# Editing an antibody against a Thermotoga sigma-70 domain protein

Target, an RNA polymerase sigma-70 region 2 domain-containing protein from unclassified Thermotoga: MKSRTERNELFMKYIPLMRSTASRFWKKYKKKIMSYEDLYQTICYLFLYAYELWDPERGKFGPHLKNVLEYKLKAMMKGEKAPRSKEYPFSFLKPKYTLKEEVG

Starting antibody Fv: VH: QVQLQQSGPELVRPGASVKISCKASGYTFTGYRMNWVKQRPGQGLEWIGWIRPDNGNTKYNEKFKGKATLTVDKSSSTAFMQLSSLTSEDSAVYFCATNSFDALYYWGQGTTVTVSS VL: DIVMTQAAFSNPVTLGTSASISCRSSKSLLKDGLFYALYWYLQRPGQSPQLLIYREFLRASGVPDRFSGSGSGTDFALRISRVEAEDVGVYYCGQALQLPFTFGTGTKLELK

The two are predicted to dock like this:
Amino acid sequence: MKSRTERNELFMKYIPLMRSTASRFWKKYKKKIMSYEDLYQTICYLFLYAYELWDPERGKFGPHLKNVLEYKLKAMMKGEKAPRSKEYPFSFLKPKYTLKEEVG
Amino acid sequence: QVQLQQSGPELVRPGASVKISCKASGYTFTGYRMNWVKQRPGQGLEWIGWIRPDNGNTKYNEKFKGKATLTVDKSSSTAFMQLSSLTSEDSAVYFCATNSFDALYYWGQGTTVTVSS
Amino acid sequence: DIVMTQAAFSNPVTLGTSASISCRSSKSLLKDGLFYALYWYLQRPGQSPQLLIYREFLRASGVPDRFSGSGSGTDFALRISRVEAEDVGVYYCGQALQLPFTFGTGTKLELK
């Protein structure tokens, strides 16, 4: 059974993976990204999403988190919104590189 | 380094209007909403509203509709708040603050507005 | 509007010991089914508010690990271990679940 205490402990454990992922995407996509801090905050949001979806009986959290980060960050680099978010602009991309968003 | 530099203190008469500014640097101005927050002694913090610098769209706290008008000048990376029909209730420190996501992460130094008769 | 409730003063603390500051919201702050949209700010004398904690438990950049957030639903706390003199000021909780954004009235941290 998942708990908030377990989630917070896993967050601390996987800070190095999240920082490494941020550094890698920053180096590759810096021209498109608003700031390193926005990228990292997006990765922290994706951590929360990954934990919510995680089924401990189907696999370990580490590989699951890594897969969610890779897949969702790549999708967001193409202009997709962060999962479940309705906020605008919920994108770490500079406005020039975002897909046109539905306003209404 | 992100910096929000606000205009200086204002001493104004009741019934007048005032326009205070918030000049942003160190980040992409059009990528973040600019918020305004009121602080009176003993009253804590009150959110006034935000403006999206990319398109000028605004959201206001109902308490401040008709009192505050938010605008931006993209060419100077500056946000403005105009307060109209000033009363003693409007005497406060006013902050601009950005949010890129869901937090007010960077704050200006504050602008004191004093309304006196 | 969501009402955020704080006591005006914390229990006084000795330097190097722990403090805890409470915040209650008038409704659950769960957002997107993922996190509580609860934020902690410190305003030191003569300064602007500074974000300490976002999304209930995450520390903002540059904030020491002696600051930690906890809570769920409507009841939240900020814990400060090893209190330092620079921690003196007024602590505000704030919510970003819905507009208008609202804040508690602030809790002043006092030293013995």
């Amino acid at each position: 059974m998942k708990s908030r205490t377990e989630r917070n402990e896993l967050f601390m454990k996987y800070i190095p993976l999240m920082r490494s992922t941020a550094s890698r995407f920053w180096k590759k996509y810096k021209k498109k990204i608003m700031s390193y801090e926005d990228l990292y905050q997006t990765i922290c949001y994706l951590f929360l999403y990954a934990y919510e979806l995680w089924d401990p009986e189907r696999g370990k959290f580490g590989p699951h988190l890594k897969n969610v980060l890779e897949y969702k960050l790549k999708a967001m680099m193409k202009g997709e919104k962060a999962p479940r978010s309705k906020e605008y602009p919920f994108s770490f991309l500079k406005p020039k590189y975002t897909l046109k968003e539905e306003v209404g | 380094q992100v910096q929000l530099q606000q205009s200086g203190p204002e001493l104004v008469r009741p019934g007048a209007s005032v326009k205070i500014s918030c000049k942003a640097s160190g980040y992409t101005f059009t990528g973040y909403r600019m918020n305004w927050v009121k602080q009176r002694p003993g009253q804590g913090l009150e959110w006034i509203g935000w403006i999206r610098p990319d398109n000028g769209n605004t959201k206001y706290n109902e308490k401040f509709k008709g009192k505050a008008t938010l605008t931006v000048d993209k060419s100077s990376s500056t946000a403005f708040m105009q307060l109209s029909s000033l009363t003693s209730e409007d005497s406060a420190v006013y902050f601009c603050a950005t949010n890129s996501f869901d937090a007010l992460y960077y704050w200006g130094q504050g602008t004191t507005v004093t309304v006196s008769s | 509007d969501i009402v955020m409730t704080q006591a005006a003063f914390s229990n006084p603390v000795t330097l190097g010991t722990s403090a805890s500051i409470s915040c209650r919201s008038s409704k659950s702050l769960l957002k997107d089914g993922l996190f509580y949209a609860l934020y902690w700010y410190l305003q030191r004398p003569g300064q602007s508010p500074q974000l300490l904690i976002y999304r209930e438990f995450l520390r903002a950049s540059g904030v020491p690990d002696r600051f930690s957030g906890s809570g769920s639903g409507t009841d939240f706390a900020l814990r400060i271990s090893r209190v330092e003199a620079e921690d003196v000021g007024v602590y505000y909780c704030g919510q970003a679940l819905q507009l208008p954004f609202t804040f508690g009235t602030g809790t002043k941290l006092e030293l013995k």

The site centers on the target helix running through D38, Q41, Y45 and L48, flanked by helical R4, R7 and F11 and loop residues M34, R84 and F90. All structures and binding effects here are computational predictions, with no experiments behind them.

Antibody residues are marked VH or VL and numbered sequentially along each chain; unmarked residues are the target's. Each candidate is built on and compared with the baseline, the best design so far.

## 1. What does VL F57M do?

VL F57, in CDR-L2, packs against R7, N8, F11 and L48. The edit is expected to hurt badly. Methionine keeps only N8 and F11, suggesting that a broad ring spans these two helices better than a flexible chain.

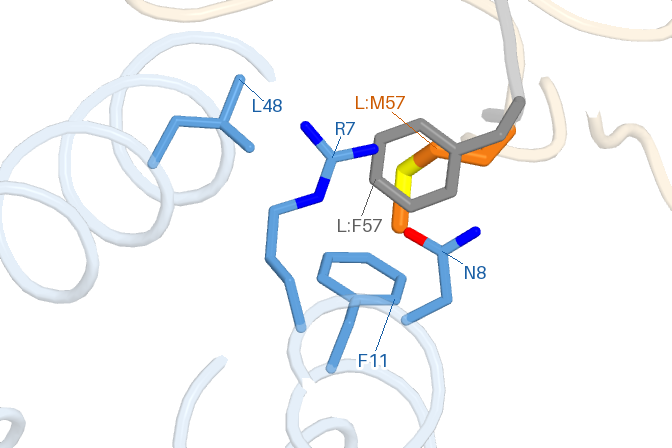
VL F57M near R7, N8, F11 and L48, with the old side chain gray, the new orange and target residues blue. Here and below, any dashes link polar atoms that lie close in one sampled model; the description keeps to bonds found in a majority of the models.

## 2. How do VH F101V and VL Y54F fare together?

VH F101, in CDR-H3, rests on Q41, T42 and F90, while the framework residue VL Y54 touches Q41. The pair is expected to hurt. Valine gives up T42, and the new phenylalanine adds C44 but lacks tyrosine's hydroxyl. Either edit could be responsible.

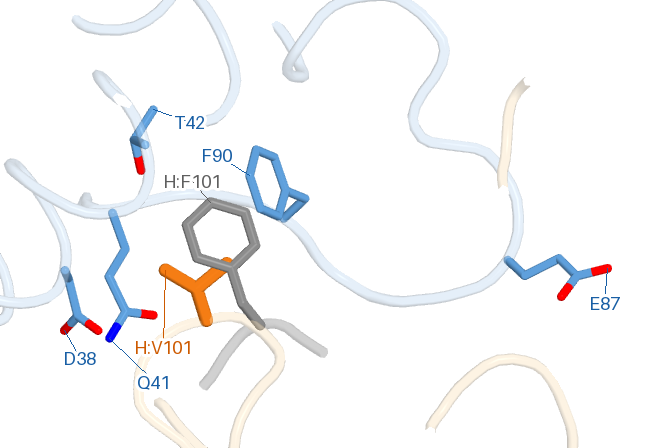
VH F101V beside D38, Q41, T42 and F90.

## 3. What follows from VL D32L with VL L34V?

In CDR-L1, VL D32 hydrogen-bonds to Y45 and touches R84; VL L34 contacts Y45, L48, Y49, E52 and R84. Together the edits are expected to hurt. The new leucine gains a backbone hydrogen bond to R84 but cannot keep the Y45 bond, and valine misses Y49 and E52. Both losses may matter.

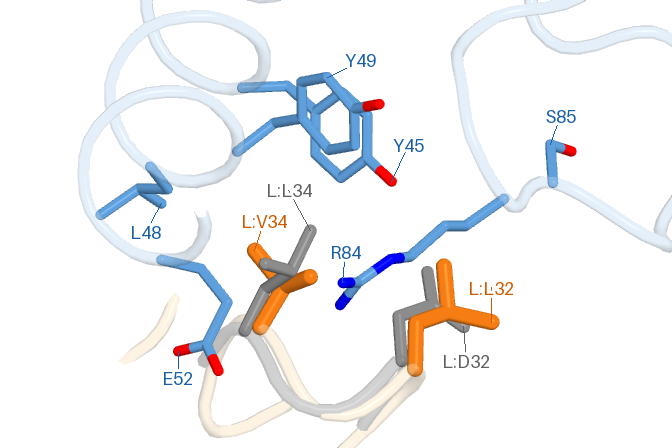
VL D32L and VL L34V near Y45, Y49, E52 and R84.

## 4. What about VL R55I?

VL R55, in CDR-L2, lies against Y45. Isoleucine is expected to hurt considerably. It contacts L48 instead, and VL F57 loses R7, though new hydrogen bonds appear elsewhere. A short, branched hydrocarbon may be a poor substitute for a long, charged chain here.

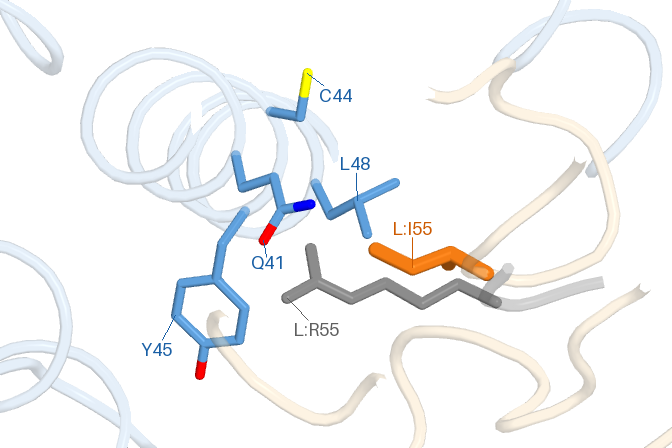
VL R55I among Q41, C44, Y45 and L48.

## 5. What happens with VH G31L?

VH G31, in CDR-H1, only grazes M34 and P95. The edit is expected to hurt. Leucine finds no lasting contact, and VH T28 loses M34. Glycine's small size or backbone freedom may help position the loop.

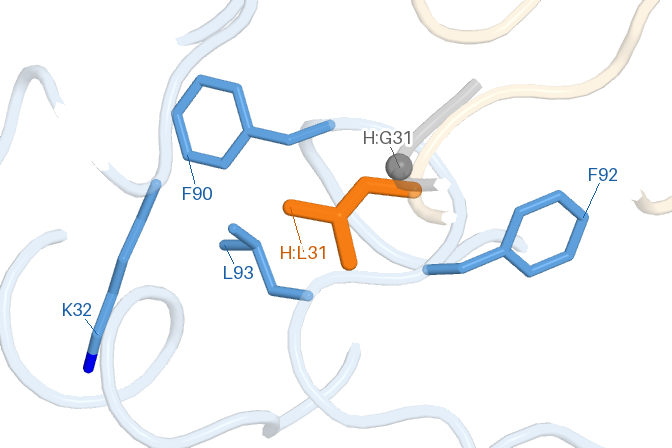
VH G31L near K32, F90, F92 and L93, with the old binder overlaid on the new pose.

## 6. Does VH R52W change anything?

VH R52, in CDR-H2, has no consistent target contact. Tryptophan is expected to make little difference. It finds no steady partner either, which probably explains the tolerance, although VH R33 now touches Y88.

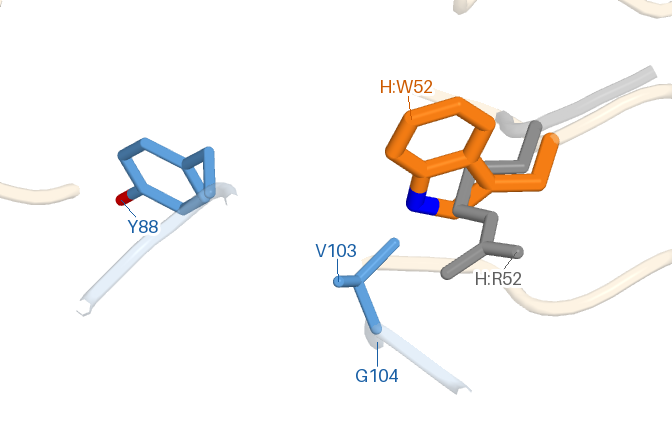
VH R52W near Y88, V103 and G104.

## 7. How does VH Y32F fare?

VH Y32, in CDR-H1, packs against M34 and D38 and hydrogen-bonds to D38. Removing its hydroxyl is expected to hurt severely. The ring keeps both packing partners, but the hydrogen bond disappears and VH T28 loses M34. The acidic D38 appears to need a donor here.

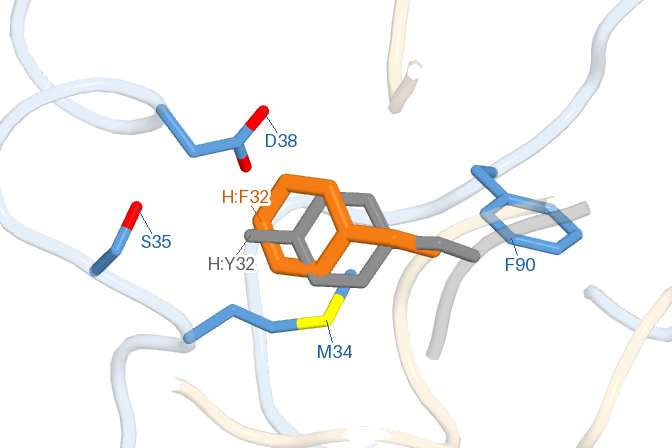
VH Y32F beside M34, S35 and D38.

## 8. What does VL L34A do?

VL L34 reaches across Y45, L48, Y49, E52 and R84. Alanine is expected to hurt greatly. The complex no longer has a reliable predicted arrangement, so new contacts cannot be read. A methyl group is probably too small for this largely hydrophobic patch.

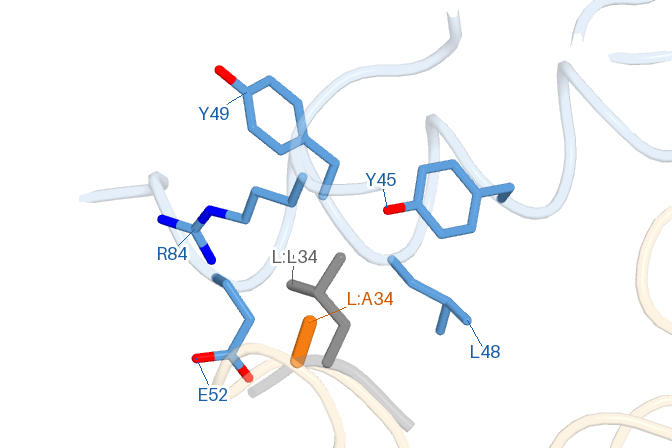
VL L34A near Y45, L48, Y49, E52 and R84.

## 9. What comes of VH F101T with VL A37L?

VH F101 contacts Q41, T42 and F90, whereas VL A37, in CDR-L1, has no steady partner on the target. The combination is expected to hurt badly. No dependable binding geometry emerges, and this candidate alone cannot show which edit is responsible.

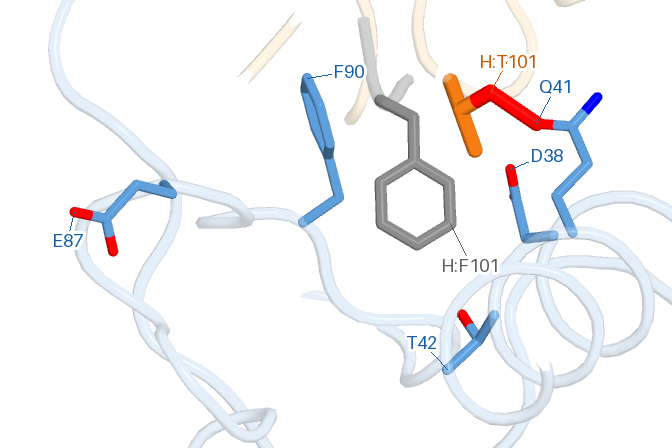
VH F101T near D38, Q41, T42 and F90.

## 10. What does VH F101T do alone?

Here only the ring lying on Q41, T42 and F90 is replaced. The edit is expected to help, and this candidate becomes the baseline. Threonine still packs against Q41 and F90 and adds a hydrogen bond to Q41. Its hydroxyl, which similarly shaped valine lacks, likely suits the glutamine amide. The comparison also implicates VL A37L in candidate 9, perhaps through crowding within the antibody.

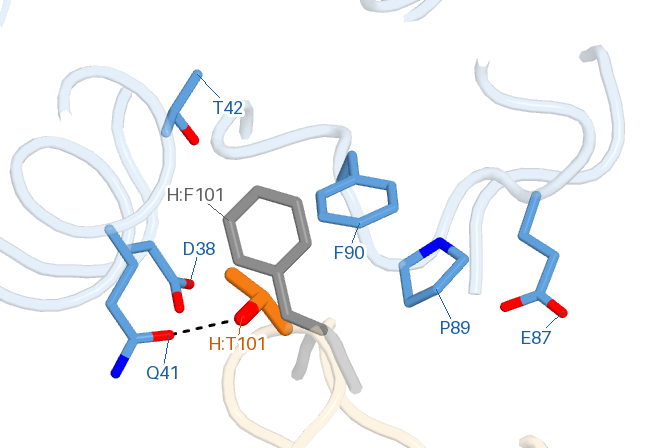
VH F101T beside D38, Q41, T42 and F90.

## 11. And VH T101K?

VH T101 hydrogen-bonds to Q41 and packs against Q41 and F90. Lysine is expected to hurt. It merely brushes D38, Q41, F90 and their surroundings, forming no salt bridge. It may be too long and mobile to replace threonine's close fit.

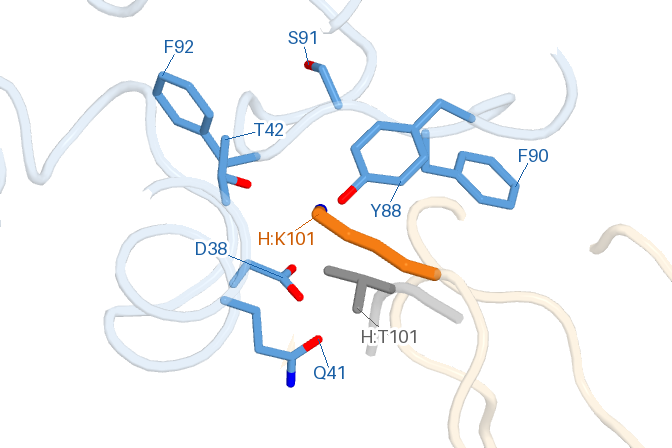
VH T101K near D38, Q41, Y88 and F90.

## 12. What is the effect of VL Y54T?

The ring of VL Y54 rests on Q41. Threonine is expected to hurt substantially. It hardly reaches Q41, and VH T101 loses its hydrogen bond to that residue. Tyrosine may hold the glutamine in place for the other chain.

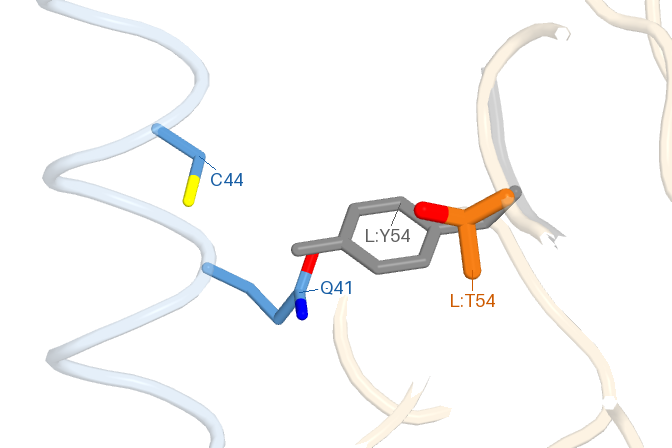
VL Y54T beside Q41 and C44.

## 13. How do VH Y32H and VH R52G fare together?

In this baseline, VH Y32 packs against M34 and D38 and hydrogen-bonds to S35 and D38; VH R52 has no steady contact. The pair is expected to be roughly neutral, so neither edit is kept. Histidine retains M34 and the D38 bond, consistent with a need for a donor, while glycine stays unengaged.

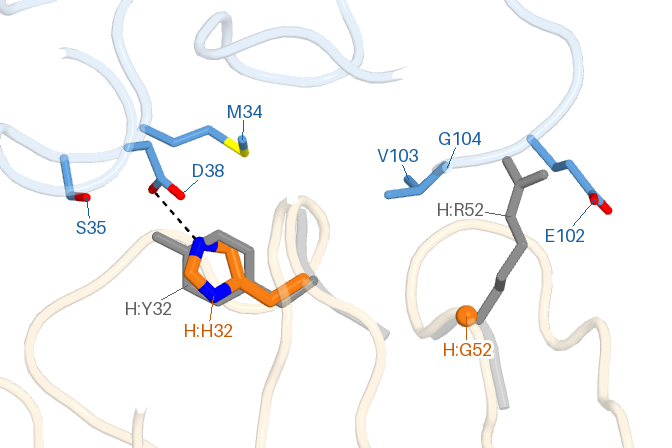
VH Y32H and VH R52G with M34, S35, D38 and E102.

## 14. What about VL Y54H with VL L58N?

VL Y54 touches Q41, and VL L58, in CDR-L2, touches F11. These edits are expected to hurt a great deal. Both contacts survive and asparagine adds a hydrogen bond to Q41, but VH T101 loses its hold on Q41. That disruption, or placing a polar group against F11, could explain the result.

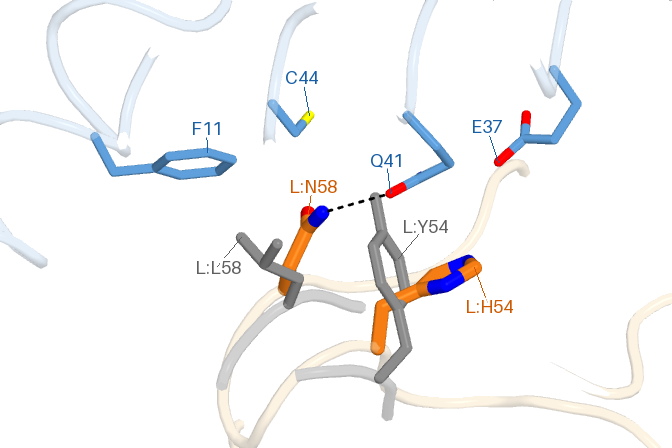
VL Y54H and VL L58N near F11, E37, Q41 and C44.

## 15. What do VH Y32W and VL L58I do together?

VH Y32 engages M34, S35 and D38, while VL L58 lies against F11. The pair is expected to help, and both edits enter the baseline. Tryptophan packs against all three partners and keeps a hydrogen bond to D38, presumably through its ring NH. Isoleucine adds C44 to F11, and CDR-L1 gains backbone hydrogen bonds to R7 and R84. Fuller packing is a plausible reason, but neither edit can be credited alone.

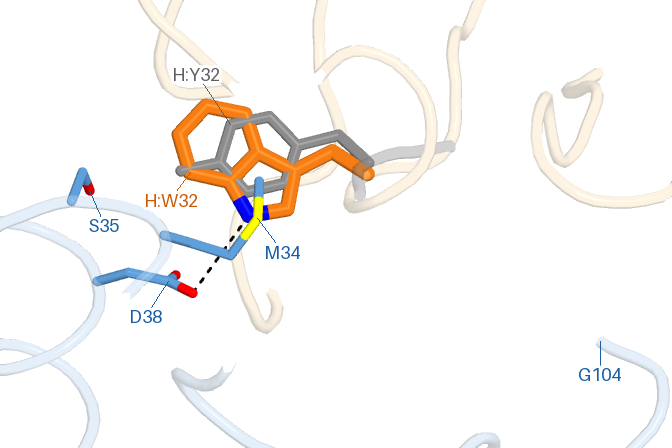
VH Y32W beside M34, S35 and D38.

## 16. Does VH R52K make a difference?

VH R52 now hydrogen-bonds to the backbone of E102, near the target's C-terminus. Lysine is expected to leave binding about the same, and the baseline stands. It trades that bond for packing against V103, suggesting that this contact contributes little.

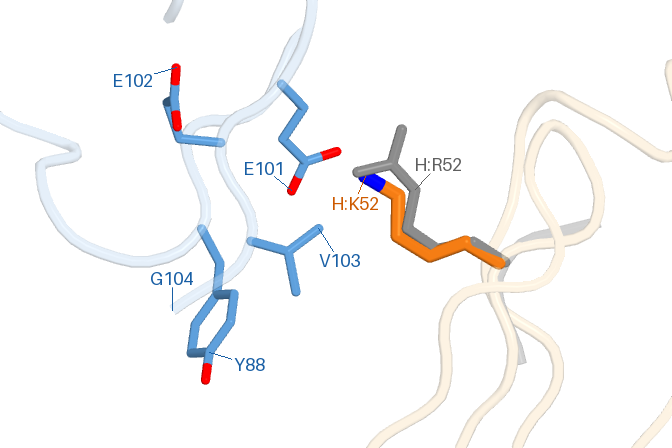
VH R52K near E101, E102 and V103.

## 17. What follows from VL G33S with VL R55K?

VL G33, in CDR-L1, skims E52 and R84, and VL R55 now hydrogen-bonds to the backbone of Q41. Little net change is expected, so neither edit is kept. Serine remains marginal, and lysine only grazes Y45 and L48. VH S100 and VH T101 lose their Q41 bonds, while VL Y54 and VH Y105 gain contact with E37, possibly compensating.

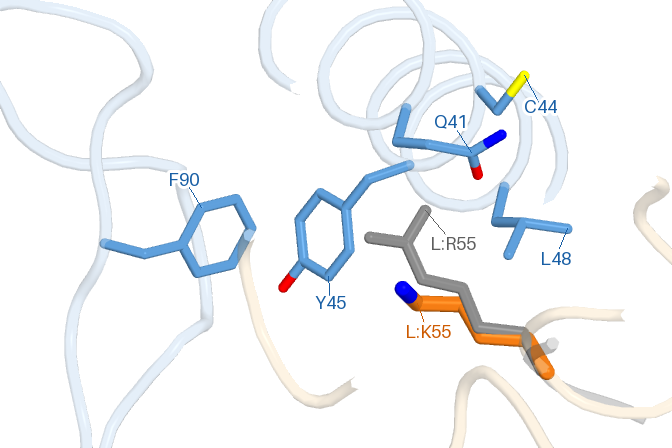
VL R55K among Q41, C44, Y45 and L48.

## Which design comes out best?

Candidate 15 is the best overall, carrying VH Y32W, VH F101T and VL L58I. It is expected to bind far better than the starting antibody, and its interface is predicted with confidence.

Final sequences: VH: QVQLQQSGPELVRPGASVKISCKASGYTFTGWRMNWVKQRPGQGLEWIGWIRPDNGNTKYNEKFKGKATLTVDKSSSTAFMQLSSLTSEDSAVYFCATNSTDALYYWGQGTTVTVSS VL: DIVMTQAAFSNPVTLGTSASISCRSSKSLLKDGLFYALYWYLQRPGQSPQLLIYREFIRASGVPDRFSGSGSGTDFALRISRVEAEDVGVYYCGQALQLPFTFGTGTKLELK

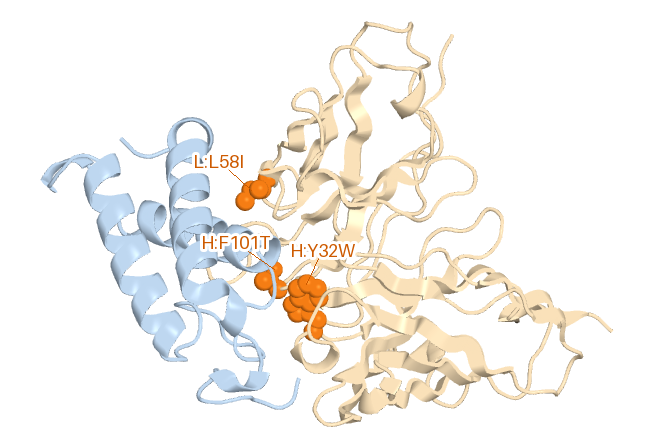
The final complex, with the target pale blue, the binder pale orange and side chains that differ from the start as orange spheres.

## What does this target want from a binder?

Around D38 and Q41, the predictions favor hydrogen bonding combined with close packing. That means a donor-bearing ring at VH 32, small polar threonine at VH 101 and tyrosine at VL 54, with VH S100 bonding to both target residues.

On the more hydrophobic surface around F11, Y45 and L48, they favor leucine at VL 34, phenylalanine at VL 57 and an aliphatic side chain such as isoleucine at VL 58. A long, basic residue seems to suit VL 55. The best design also keeps VL D32's bond to Y45 and VL E56's salt bridges to R4 and R7, though neither is tested alone. VH 52 tolerates varied side chains.

The predictions argue against removing the donor at VH 32, shrinking VL 34 or VL 54, and replacing the VL 57 ring with methionine. They also disfavor isoleucine at VL 55, lysine at VH 101, and leucine in place of the small VH G31 or VL A37.